The target was a bacterial protein annotated as containing an aldehyde ferredoxin oxidoreductase C-terminal domain. Its site combined a strand open to backbone pairing with helices and loops rich in aromatic residues.

Target sequence: MKHELWTEGEKSQTFCLSGPRGDSARGLLGPGAKLAWTCEASSYFEAMTKYYEYMGWGEYKSGFPEQDKKTYKELGWE

The starting design, a 77-residue minibinder: MILQRGEYIIVVRPYESDPNLYSSVIVDLDGKRLGEGDLDAKRNEVINVERFEGSPLTEEEIRIYFQDALVYVRHLQ

A model of the two together, with the target as the first chain:
Amino acid sequence: MKHELWTEGEKSQTFCLSGPRGDSARGLLGPGAKLAWTCEASSYFEAMTKYYEYMGWGEYKSGFPEQDKKTYKELGWE
Amino acid sequence: MILQRGEYIIVVRPYESDPNLYSSVIVDLDGKRLGEGDLDAKRNEVINVERFEGSPLTEEEIRIYFQDALVYVRHLQ
């Protein structure tokens, strides 16, 4: 599934799903937010790993690795 | 700062009174509040965790989600 990174300056970041499943999160954006980056990922864990790499933050470590590694296909979302 | 984590959205906002403290709330896709807590970036701690009635998440699950959000916030500082 495609993910979106929206930014407004350095301090306002929103990372969400593209398409209808991301509508609620995008609804919280301010008027000055801009789409800065997108990625394709099959799970939340993969998406956050790519986001951390894009930002230069090193390895993403999850408190719920088993849950976060379930694919969107396994969840029935694709 | 907003992180969508599946069917949940974590919204994090700084406190004006202390640049190391953040309020955090977790909501569902309909905007229903499921829990809240505070992120202490200086002490690297999640505190004041509260689960709201009707939440499908336990208090411990909410705490873990906020612990992940604290790591994220500390990267943005």

All structures and outcomes here came from a prediction model, and none was measured in an assay. Each variant was built on and compared with the current lead, initially the starting design.

## Variant 1: position 64

The edit put tryptophan in place of Ile64, a binder helix residue resting against target Gly63 and Phe64. Once it was introduced, the binder was predicted to be neither tighter nor weaker, and the edit was not kept. Tryptophan touched the same pair, so its extra bulk apparently found nothing more to grip.

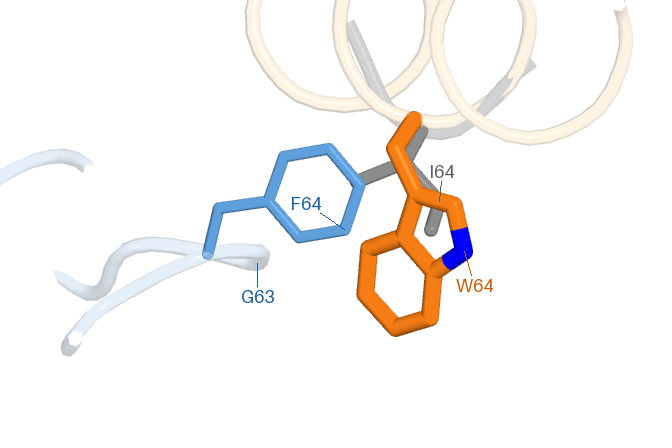
Tryptophan (orange) in place of binder Ile64 (gray), with target Gly63 and Phe64 (blue). Each close-up shows one of several predicted models, with close polar atoms joined by dashes; the text counts only contacts that most of the models share.

## Variant 2: position 2

Tyrosine went in place of binder Ile2, which paired backbones with target Gln13 and Phe15 and touched Thr14 and Leu28. The model said this weakened the interface. Tyrosine retained those contacts and added a hydrogen bond to the backbone of target Leu28, so the contacts did not explain the decline.

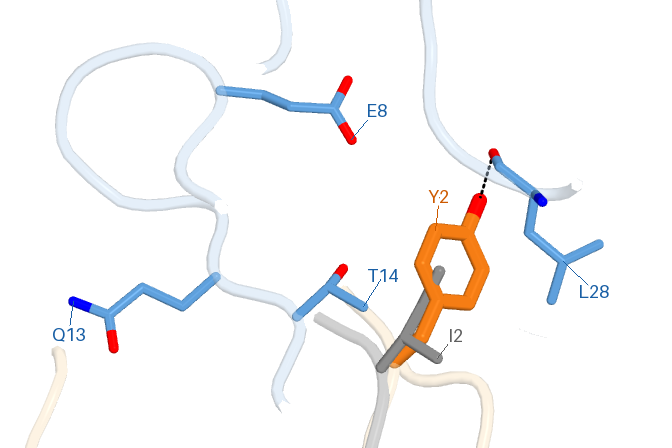
Tyrosine in place of binder Ile2, with target Gln13, Thr14 and Leu28.

## Variant 3: position 4

Valine was tried in place of Gln4, in the binder's first strand. The glutamine paired backbones with target Phe15, lay against Cys16 and Leu17, and hydrogen-bonded to the backbones of Leu17 and Arg21. From what the model said, the edit likely diminished binding. Valine kept only Cys16 of these partners and gained a backbone hydrogen bond to target Tyr44. A short, nonpolar side chain probably could not replace glutamine's reach and amide group.

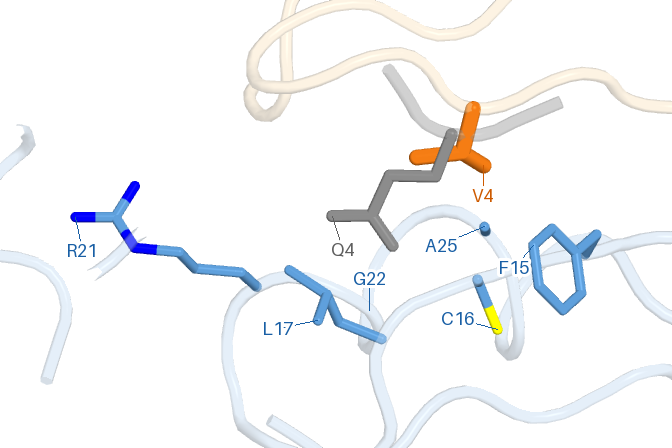
Valine in place of binder Gln4, with target Phe15, Cys16, Leu17 and Arg21.

## Variant 4: position 9

Glutamine went in place of Ile9, which met target Ser24 and Ala25 from the binder's second strand. The predicted affinity was severely compromised. Glutamine kept both contacts and hydrogen-bonded to Ser24, while binder Glu7 lost target Trp77. The new bond may not have repaid the cost of stripping water from a polar group.

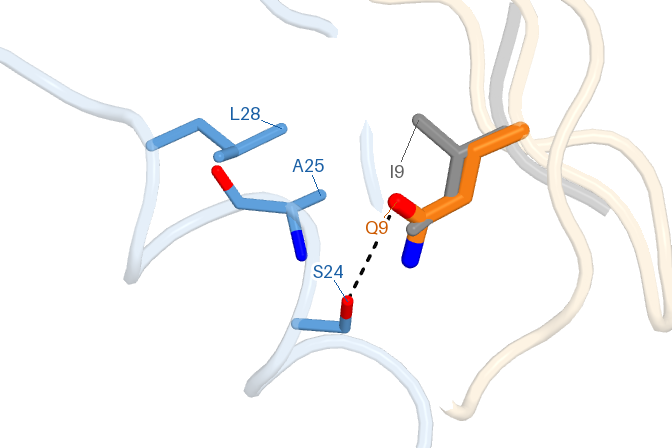
Glutamine in place of binder Ile9, with target Ser24, Ala25 and Leu28.

## Variant 5: position 68

The edit was tyrosine in place of binder Asp68, which hydrogen-bonded to the backbone of target Gly63 and sat near the target's own Asp68. The predicted affinity class was heavily compromised. Tyrosine lay along target Lys61, Ser62 and Gly63, but hydrogen bonds from binder Arg5 to target Ser62 and binder Tyr65 to target Gln67 disappeared. The ring may have disturbed its neighbours.

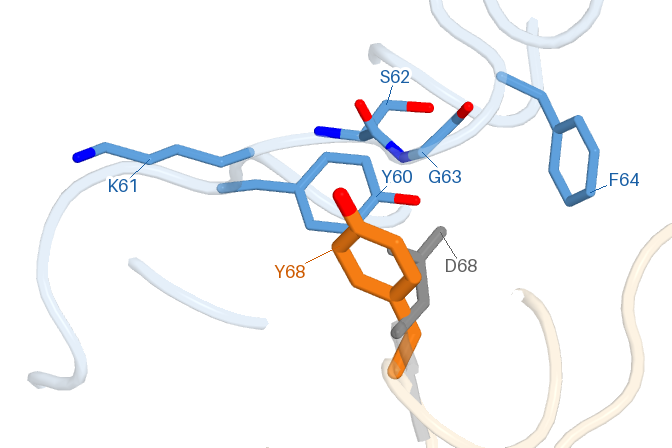
Tyrosine in place of binder Asp68, with target Lys61, Ser62 and Gly63.

## Variant 6: positions 4 and 65

The binder received isoleucine in place of Gln4, its link to the backbones of target Phe15, Leu17 and Arg21, and leucine in place of Tyr65, which touched target Phe64 and hydrogen-bonded to Gln67. In their presence, modelled binding appeared diminished. Isoleucine met only target Tyr44, leucine kept only Phe64, and the strand pairing slipped to binder Met1 and Leu3. Either edit could have been responsible.

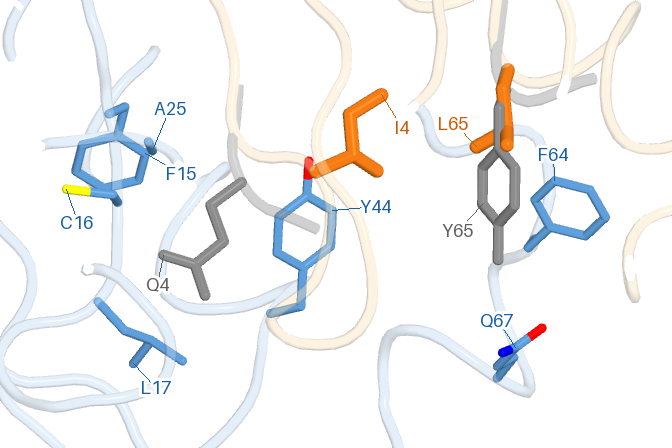
Isoleucine and leucine in place of binder Gln4 and Tyr65, with target Phe15, Tyr44, Phe64 and Gln67.

## Variant 7: positions 4 and 75

Threonine went in place of binder Gln4, with its bonds to the target backbone, and tyrosine in place of binder His75, which touched target Tyr52 and Trp57. Once both were introduced, the binder was predicted to be much weaker. Threonine only grazed target Tyr44, while tyrosine lost Tyr52 and hydrogen-bonded to the Trp57 backbone. Losing glutamine's bonds plausibly contributed, though neither edit was isolated.

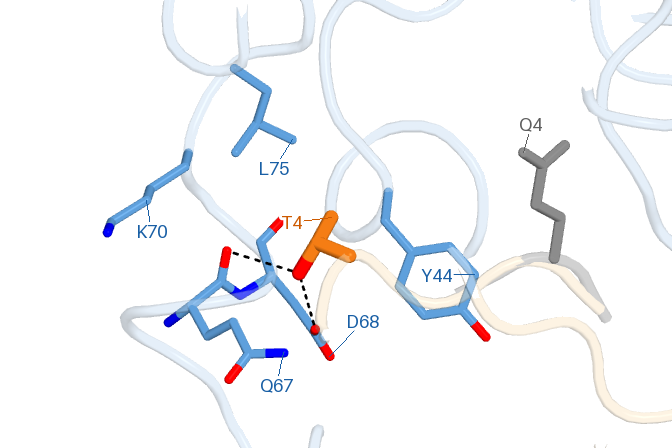
Threonine in place of binder Gln4, the old binder overlaid on the new pose, with target Tyr44, Gln67 and Asp68.

## Variant 8: position 2

Leucine was tried in place of binder Ile2, which lay against target Thr14 and Leu28. The model said this left the interface about as strong, and the current lead stayed. Leucine preserved the strand pairing and also reached target Ala25, suggesting that a similarly sized aliphatic residue served equally well.

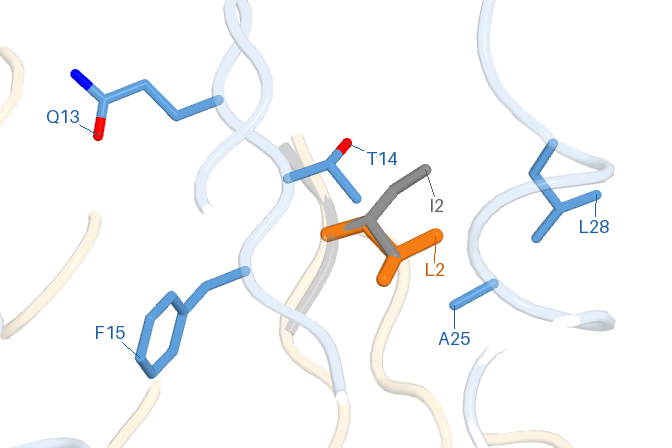
Leucine in place of binder Ile2, with target Thr14, Ala25 and Leu28.

## Variant 9: positions 2 and 29

Leucine in place of binder Ile2 was combined with valine in place of Leu29, a binder loop residue whose backbone hydrogen-bonded to target Ser24. According to the model, the pair likely diminished binding. Leucine repeated its earlier contacts and valine kept the backbone bond. Since the first edit was neutral alone, valine was the likelier cause, although the contacts offered no reason.

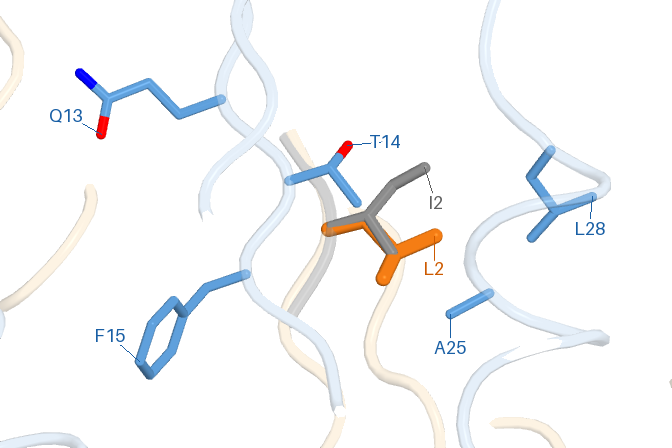
Leucine in place of binder Ile2, with target Gln13, Phe15, Ala25 and Leu28.

## Variant 10: position 5

Tryptophan went in place of binder Arg5, which touched target Tyr44, hydrogen-bonded to Ser62 and formed a salt bridge with target Asp68. Introduced into the binder, it compromised the predicted affinity. Only the Tyr44 contact survived, suggesting that ring packing alone could not replace the polar interactions.

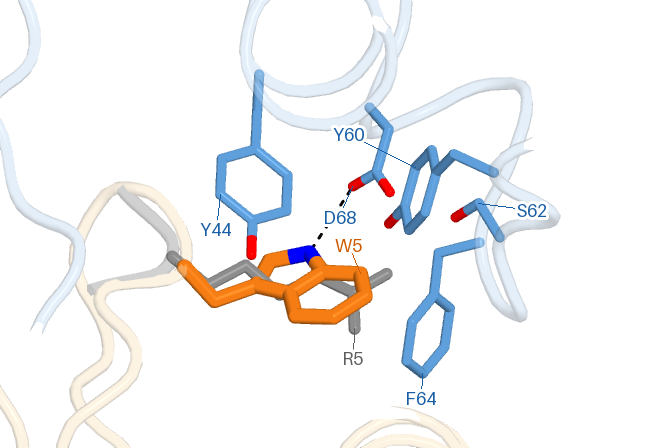
Tryptophan in place of binder Arg5, with target Tyr44, Ser62 and Asp68.

## Variant 11: position 7

The edit put phenylalanine in place of Glu7, a binder loop residue lying against target Trp77. The predicted affinity class was unaltered, and the edit was set aside. Phenylalanine touched the same tryptophan, so this contact seemed indifferent to charge or aromatic character.

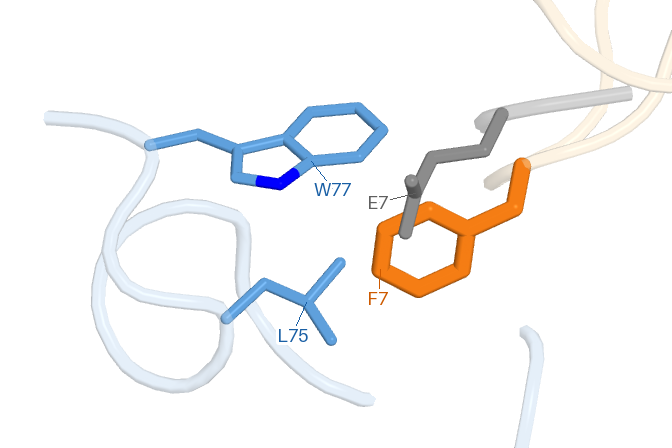
Phenylalanine in place of binder Glu7, with target Leu75 and Trp77.

## Variant 12: position 5

Histidine was tried in place of binder Arg5, the partner of target Tyr44, Ser62 and Asp68. In its presence, modelled binding appeared enhanced, and this variant became the current lead. Histidine nestled against target Tyr44 and Asp68 and hydrogen-bonded to the latter, while binder Asp68 gained a hydrogen bond to target Tyr60. The compact ring probably helped by combining close packing with a polar contact that tryptophan had not made.

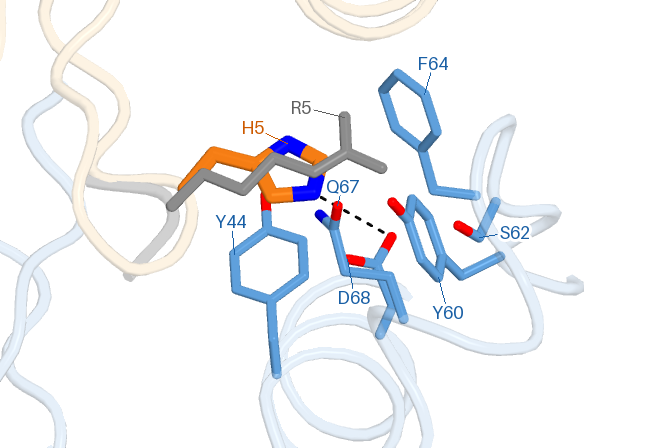
Histidine in place of binder Arg5, with target Tyr44, Tyr60 and Asp68.

## Variant 13: position 9

Arginine went in place of binder Ile9, which rested on target Ser24 and Ala25. With this edit, the binder was predicted to become far weaker. Arginine hydrogen-bonded to Ser24, but binder Leu29 lost its bond to that serine, and binder Leu3 lost target Phe15 and Met48. As with glutamine, a longer polar side chain seemed ill suited to this helix surface.

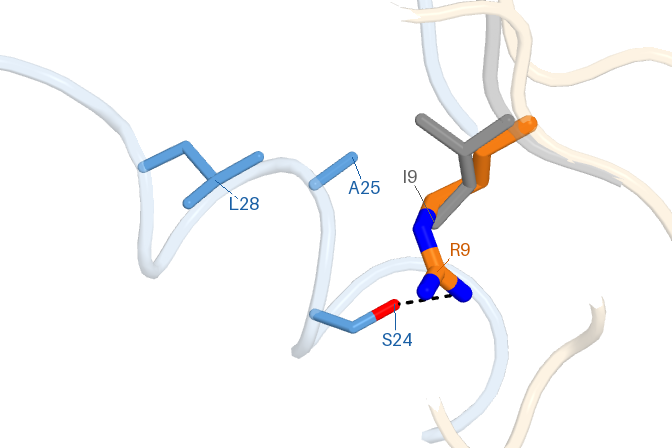
Arginine in place of binder Ile9, with target Ser24, Ala25 and Leu28.

## Variant 14: positions 68 and 72

The binder helix received glutamate in place of Asp68, which hydrogen-bonded to target Tyr60 and Gly63, and isoleucine in place of Tyr72, which touched target Tyr51 and Trp57 and hydrogen-bonded to Tyr51. The model said the pair strengthened the interface, and both joined His5 in the current lead. Glutamate touched and hydrogen-bonded to target Tyr44 and Tyr60, though still near the like charge of target Asp68. Isoleucine met target Tyr52 and Trp57, and binder Val71 replaced binder His75 against Tyr52. Glutamate's longer reach, a snugger fit of isoleucine, or both may have helped.

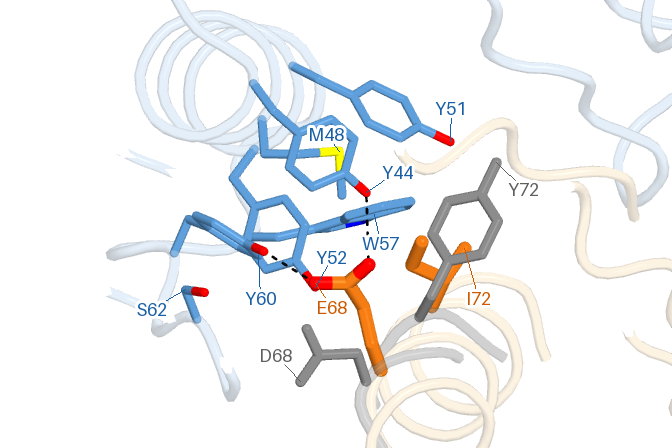
Glutamate and isoleucine in place of binder Asp68 and Tyr72, with target Tyr44, Tyr52, Trp57 and Tyr60.

## Variant 15: positions 65 and 76

Alanine went in place of binder Tyr65, the partner of target Phe64 and Gln67, and tyrosine in place of binder Leu76, which touched target Gln13 and Trp57. By the model's account, the pair likely diminished binding. Alanine scarcely reached Phe64 and lost Gln67, whereas the new tyrosine kept leucine's contacts and added target Lys11. Lost packing at position 65 was a plausible cause, but the edits were not separated.

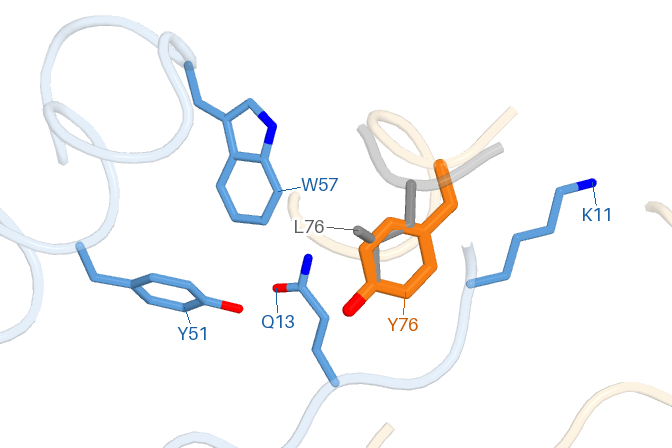
Tyrosine in place of binder Leu76, with target Lys11, Gln13 and Trp57.

## Variant 16: positions 5 and 72

The binder received phenylalanine in place of His5, by then hydrogen-bonded to target Tyr44 and Asp68, and proline in place of Ile72, which touched target Tyr52 and Trp57. Together they compromised the predicted affinity. Phenylalanine kept only the packing against Tyr44, and proline only that against Trp57. Phenylalanine's ring cannot supply those hydrogen bonds and proline tends to disrupt helices, so either could have contributed.

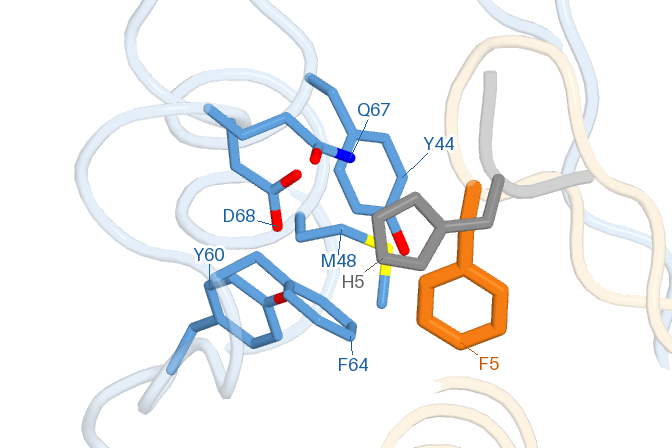
Phenylalanine in place of binder His5, with target Tyr44, Tyr60 and Asp68.

## The final design

Variant 14 was the best overall and ranked far above the start in the predictions. It carried histidine in place of Arg5, glutamate in place of Asp68 and isoleucine in place of Tyr72.

Final sequence: MILQHGEYIIVVRPYESDPNLYSSVIVDLDGKRLGEGDLDAKRNEVINVERFEGSPLTEEEIRIYFQEALVIVRHLQ

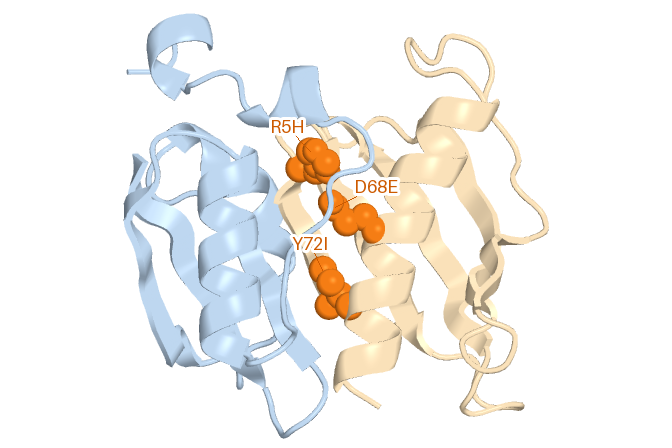
The final complex, target pale blue and binder pale orange, with side chains that differ from the start as orange spheres.

The predictions favored a binder strand paired with target Gln13 and Phe15. On it, they favored isoleucine or leucine at position 2, glutamine at 4 to reach the target backbone, and histidine at 5 to engage target Tyr44 and Asp68. Nearby, they preferred nonpolar isoleucine at 9 and probably leucine at 29. On the binder helix, they favored Glu68 and Ile72 together against the target's aromatic residues, and probably Tyr65 against target Phe64. Large aromatics at binder positions 7 and 64 brought no predicted gain.

The clearest things to avoid in the binder were long polar residues at 9 and tyrosine at 68, followed by tyrosine at 2, short branched residues at 4 and rings at 5 that made no hydrogen bond. Alanine at 65 and proline at 72 also looked unfavorable, although each was seen only alongside another edit.